# Nanobody mutations against pyrimidine/purine nucleoside phosphorylase

The target is pyrimidine/purine nucleoside phosphorylase: MSEFSGVTVVREANIYFNGAVASHTVLFPDGSKKTLGIMQPGEYTFSTGAAELMEILSGELDLQLAGETGWRRIGGGQSFEVPANSSFTMKVQTVSDYCCSFLS

The starting nanobody, numbered sequentially along its chain: EVQLVESGGGLVQPGGSLTLSCAASGSISSFLIMAWYRQAPGKKRELVAEIYRGGYIRYMDSVKGRFTISRDNAKNSVYLQMNSLRAEDTAVYYCAAVGGNDLSLAPSHWGQGTLVTVSS

Backbone model:
Amino acid sequence: MSEFSGVTVVREANIYFNGAVASHTVLFPDGSKKTLGIMQPGEYTFSTGAAELMEILSGELDLQLAGETGWRRIGGGQSFEVPANSSFTMKVQTVSDYCCSFLS
Amino acid sequence: EVQLVESGGGLVQPGGSLTLSCAASGSISSFLIMAWYRQAPGKKRELVAEIYRGGYIRYMDSVKGRFTISRDNAKNSVYLQMNSLRAEDTAVYYCAAVGGNDLSLAPSHWGQGTLVTVSS
Repeated sequence: MSEFSGVTVVREANIYFNGAVASHTVLFPDGSKKTLGIMQPGEYTFSTGAAELMEILSGELDLQLAGETGWRRIGGGQSFEVPANSSFTMKVQTVSDYCCSFLS
Repeated sequence: EVQLVESGGGLVQPGGSLTLSCAASGSISSFLIMAWYRQAPGKKRELVAEIYRGGYIRYMDSVKGRFTISRDNAKNSVYLQMNSLRAEDTAVYYCAAVGGNDLSLAPSHWGQGTLVTVSS
């Protein structure tokens, strides 16, 4: 189990899909940031400006990256990367939480 | 598609001031974050200042107290007031926006940049 220590949390939440997906921004002393969020069951498509690492902390979902025709099952303790300037779709099966960070 | 265009860069002496402007070709009111980044030659692009739609503002440590970011949604514009400029502030400055549905809050839009040179 991991934790973040000595960080700043931005109080304004990031809200997607009318609240079905929501997160808070976590700021690190080195100037980097991550988001910690929760997703309700549902289907969501997100885009990427930079490459992203998605860590699924708990829950279960099916993932499809742009250009793929199949779906991958992702569960708690697993992660996936999404290329820059792309998109991905998640079919969230159970309430899931995540940590998202961009890869430079 | 909204485009961002920076202006206001130039040559300035140490201790001087400049105001950078970022004009958007469309509405910025839906962008969660508007930001200024900079890149000096041979260095990575780094965040200078950002302003969230809800009013939260963050600055890199070296510019706190000298730079002020502001956002005018009615004019679709973002500003960076740069005071007490130093040689290390020399860089190309970029306007950026987080406007897509990006879970990492990486910028989805970038301007082409405006050069700021601080030299005597």

All structures and binding changes here are computed predictions, not experimental observations.

## CDR2 and the target's N-terminal stretch

What does G54Q do in the binder? Its predicted effect is negative. G54 hydrogen-bonds through its backbone to target E12. The glutamine variant cannot be placed reliably, so contacts do not explain the loss.

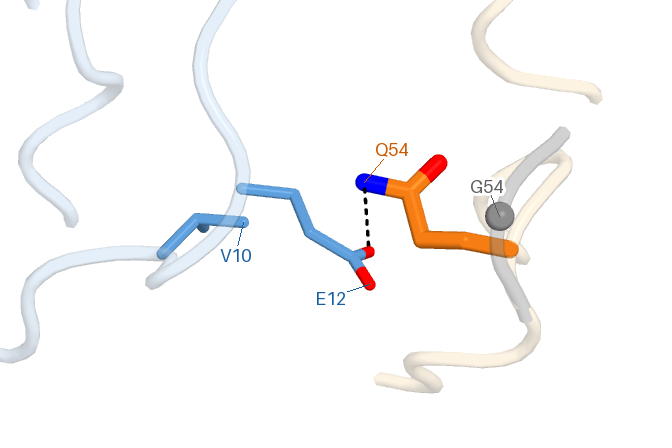
G54Q near target V10 and E12, with the old side chain gray, the new one orange and target residues blue. Only one of the repeated predictions is pictured each time, with dashes for its possible hydrogen bonds; the text follows the consensus of the predictions, so the two can differ.

What about Y56F? It is predicted to stabilize the complex, and this variant becomes the working design. Without its hydroxyl, the ring still rests against target V10 and L27 and also reaches T8. Phenylalanine may suit this largely nonpolar patch.

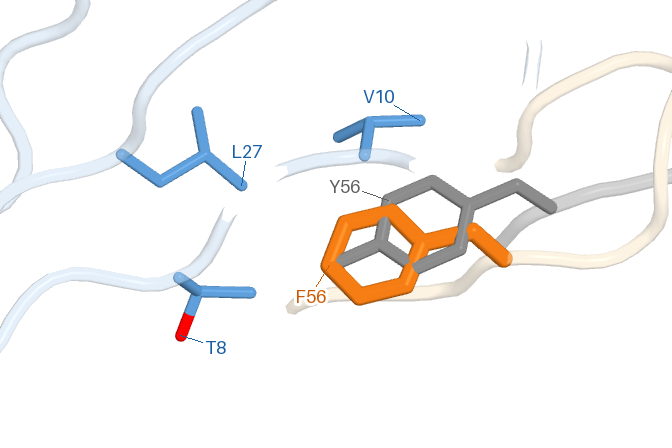
Y56F beside target T8, V10 and L27.

## The hydrophobic pocket and its surroundings

How do R53H, F56L and L103K fare together? The predicted effect is strongly negative, with no dependable binding geometry. Beforehand, binder R53 forms a salt bridge with target E12, and binder L103 nestles among target Y16, F46, M54, Y98 and C100. Burying a charge there is probably costly, though replacing the arginine or the ring at 56 could also contribute.

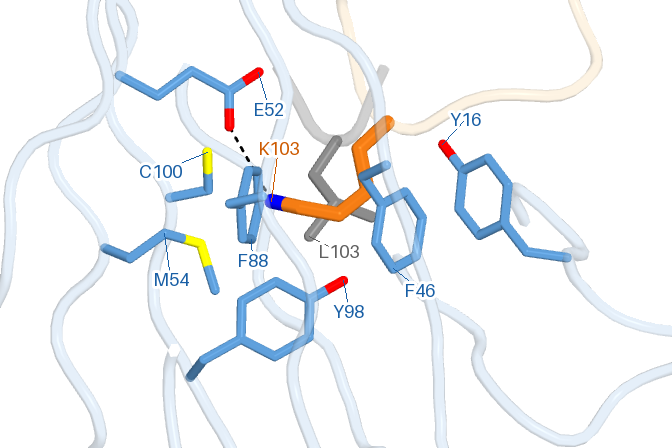
L103K among target Y16, F46, M54, Y98 and C100.

What happens with S104E? It is predicted to destabilize the complex greatly. The serine hydrogen-bonds to target E52 and lies against F102. The variant's placement is uncertain, but glutamate would plausibly crowd this spot and repel E52.

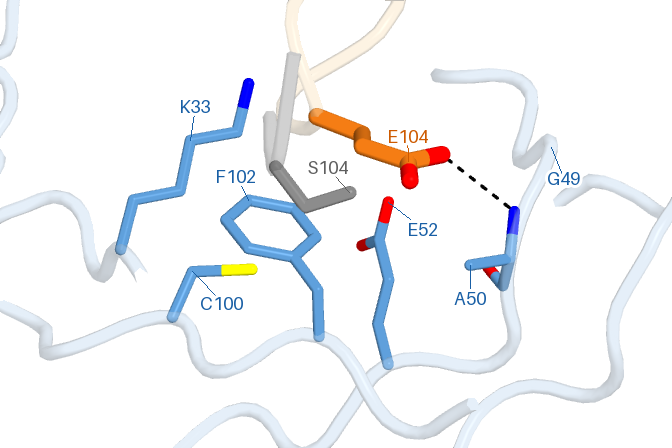
S104E near target K33, E52 and F102.

And G99P with A106G? The predicted effect is again strongly negative, and no convincing arrangement emerges. Binder G99 has no lasting target contact, while A106 touches target G49 and F102. Proline may distort CDR3, and glycine removes a packing methyl group, but their effects cannot be separated.

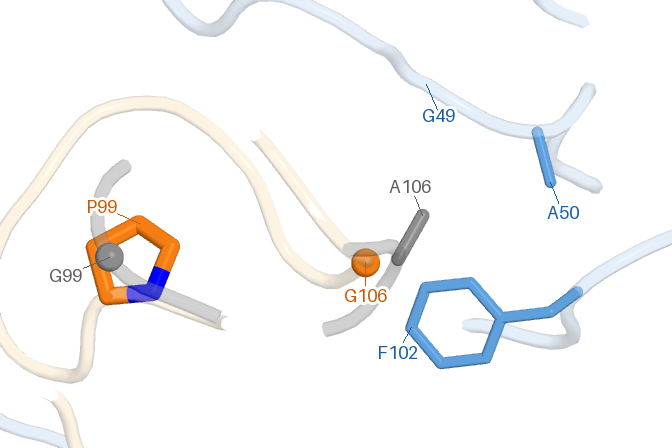
A106G and G99P, with target G49, A50 and F102.

What follows from Y52Q and L103V? A large destabilization is predicted, without a trustworthy structure. Glutamine replaces the ring that meets target V10, and valine may be too short to fill the pocket as leucine does. Either could be responsible.

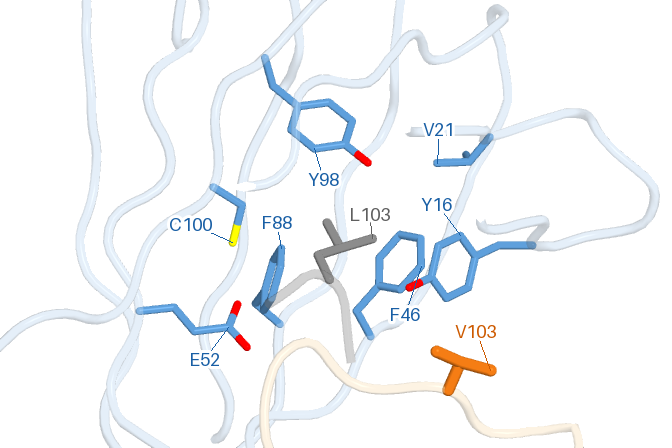
L103V laid onto the earlier design's pose, near target Y16, F46 and Y98.

## The CDR2 patch and the pocket's rim

How does the pair Y52V and F56I behave? It is predicted to destabilize the complex. Binder V52 still touches target V10, but I56 keeps only L27, losing T8 and V10. Backbone hydrogen bonds from the binder to target E12 and K33 also disappear, despite new contacts elsewhere. Smaller branched side chains may cover this surface less well than rings.

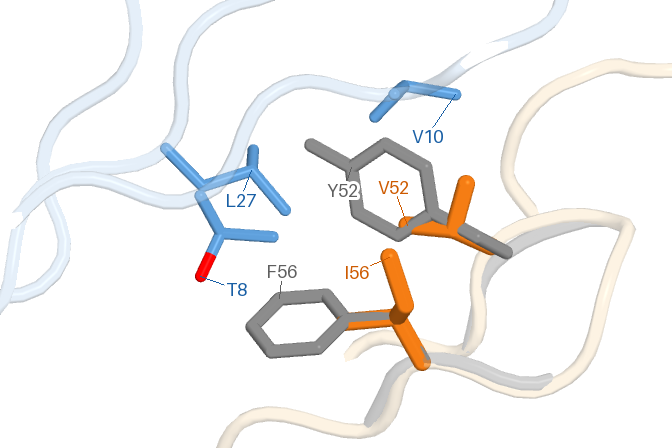
F56I and Y52V near target T8, V10 and L27, with the old binder laid onto the new pose.

What do Y52F, R58Y and D102N bring? Their predicted effect is negative. The ring at 52 shifts from target V10 to T25, and binder Y58 loses arginine's packing against target L27 and its hydrogen bond to the G31 backbone. The salt bridge to target E12 also goes, as does the aspartate's bond to target G49. No single loss can be blamed.

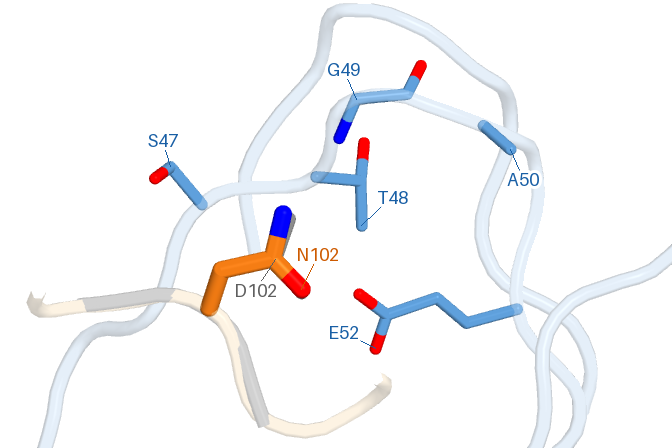
D102N beside target S47, G49 and E52.

What if D102N comes with S30D and F56Y instead? This variant is predicted to stabilize the complex, and all three mutations enter the working design. Binder D30, in CDR1, makes no persistent contact, while the restored Y56 touches target V10 and bonds through its backbone to E12. Binder N102 gives up the bond to target G49 but keeps its backbone bond to Y16. Removing a negative charge near target E52 may help, although the previous variant shows that this does not guarantee a gain.

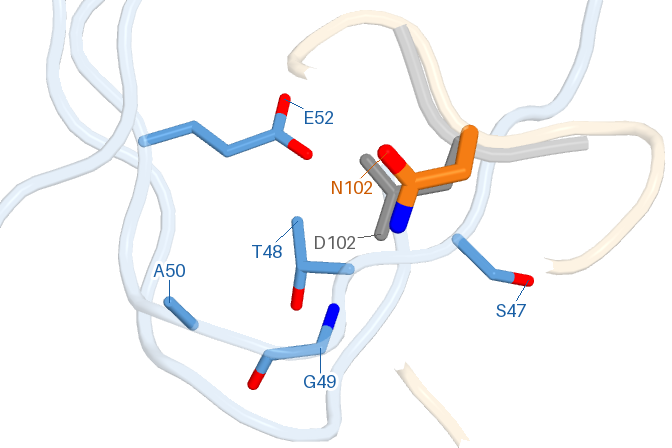
D102N with target T48, G49, A50 and E52.

## CDR3 along the target's strands

Where does N102Y lead? The predicted effect is strongly negative. Tyrosine keeps the backbone bond to target Y16 and adds packing against S47 and T48, but binder N101 loses target F46, and binder L105 loses target K33. The bulky ring may unsettle its neighbors in the loop.

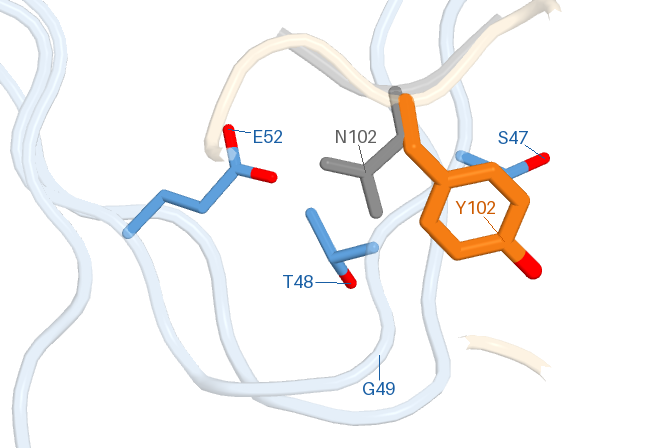
N102Y near target S47, T48 and E52.

What about the neighboring mutation N101P? It is predicted to destabilize the complex substantially. Proline retains the contact with target F46 and the backbone pairing with S47, and adds packing against Y16 and F17. These contacts do not explain the result, though proline's rigid ring could strain the loop.

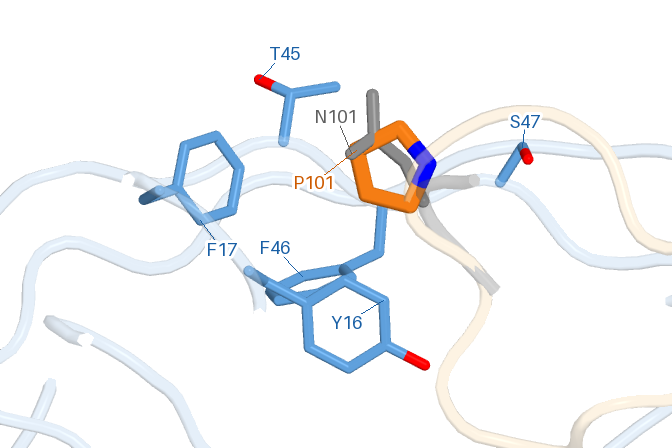
N101P beside target Y16, F17, F46 and S47.

How do N101S, N102I and L105Q combine? Their predicted effect is negative and large. Binder S101 loses target F46, while I102 leans against target S47 and T48, as tyrosine does. Binder Q105 gains a hydrogen bond to target Y16 but loses T25. A polar amide may be a poor substitute for leucine here, though the mutation is not tested alone.

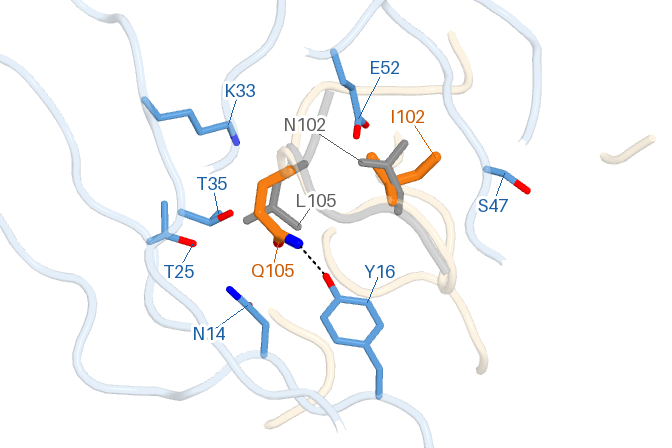
L105Q and N102I among target Y16, T25, K33, T35 and S47.

What does L105F do by itself? Strong destabilization is predicted, and the binder's position becomes uncertain. Leucine fits among target N14, T25, K33 and T35. Since phenylalanine is also hydrophobic, its size or shape is the likelier problem.

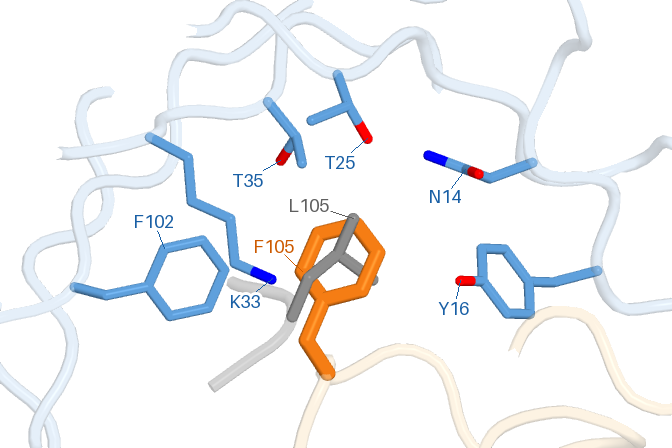
L105F near target N14, T25, K33 and T35.

And N102Y paired with A106Y? The predicted effect is negative. Binder Y102 again meets target S47 and T48, and Y106 adds target G49 to alanine's contacts with A50 and F102. The setback is smaller than with N102Y alone, suggesting that A106Y partly compensates in this setting.

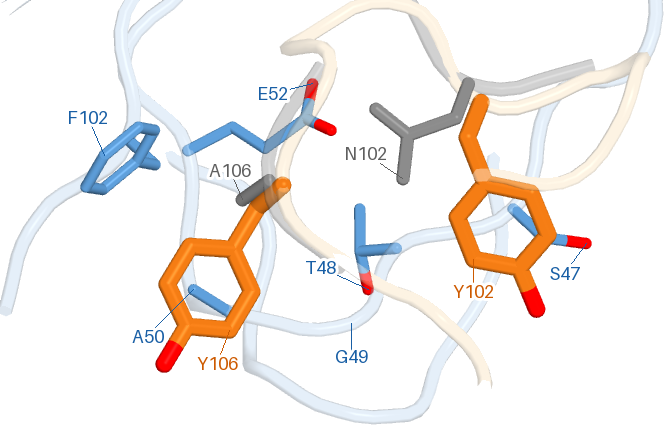
N102Y and A106Y with target S47, T48, G49, A50 and F102.

## Across CDR2 and CDR3

What comes of G54H with S108N? The pair is predicted to stabilize the complex and joins the working design. Where glycine bonds through its backbone, histidine lies against target E12 and hydrogen-bonds to that residue's backbone. Binder N108 only grazes target S47, T48 and G49, much as serine grazes G49. The contacts suggest H54 matters more, but neither mutation is isolated. Given G54Q, any benefit would seem to need more than just a polar side chain.

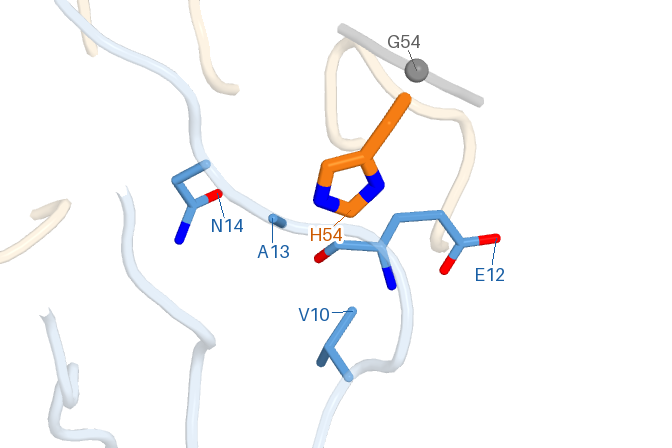
G54H near target V10, E12, A13 and N14.

How do Y56W, S104V and L105R play out? The predicted effect is strongly negative, and the binder docks differently. Its W56 leaves target V10 and L27 for the pocket that binder L103 otherwise fills. Binder V104 loses target E52 and F102, and R105 moves from target T25, K33 and T35 to A13 and I15. Tryptophan's extensive packing apparently cannot make up for displacing CDR3.

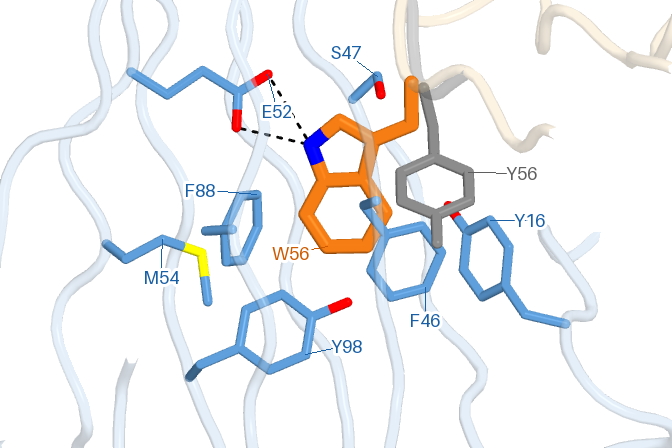
Y56W among target Y16, F46, E52, M54 and Y98, with the old binder laid onto the new pose.

## The whole interface

The best design carries S30D, G54H, D102N and S108N, and is predicted to form a much more stable complex than the starting nanobody: EVQLVESGGGLVQPGGSLTLSCAASGSISDFLIMAWYRQAPGKKRELVAEIYRHGYIRYMDSVKGRFTISRDNAKNSVYLQMNSLRAEDTAVYYCAAVGGNNLSLAPNHWGQGTLVTVSS

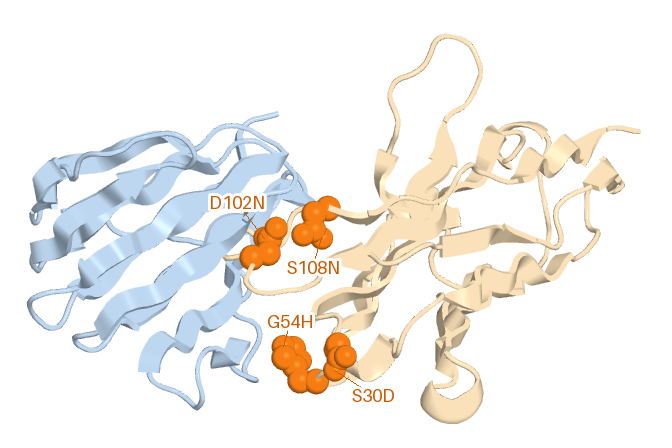
The final complex, with the target pale blue, the binder pale orange and side chains that differ from the start as orange spheres.

What does this target want from a binder? The predictions favor a CDR3 with leucine at 103 in the hydrophobic pocket, a small hydrogen-bonding serine at 104 beside target E52, and leucine at 105 against target T25, K33 and T35. They favor asparagines at binder 101 and 102, whose backbones bond to target S47 and Y16.

In CDR2, they favor tyrosine or phenylalanine at 56 over target V10 and L27. The best design also keeps binder Y52 and R58, salt-bridges E50 to target K33, and sets H54 against target E12, though their separate contributions are untested.

The predictions argue against glutamine at binder 54, proline at 101, tyrosine at 102, negative charge at 104 and phenylalanine at 105. Less directly, they discourage charging or shortening 103. Added contacts alone do not assure a predicted gain, particularly when the existing CDR3 fit is disturbed.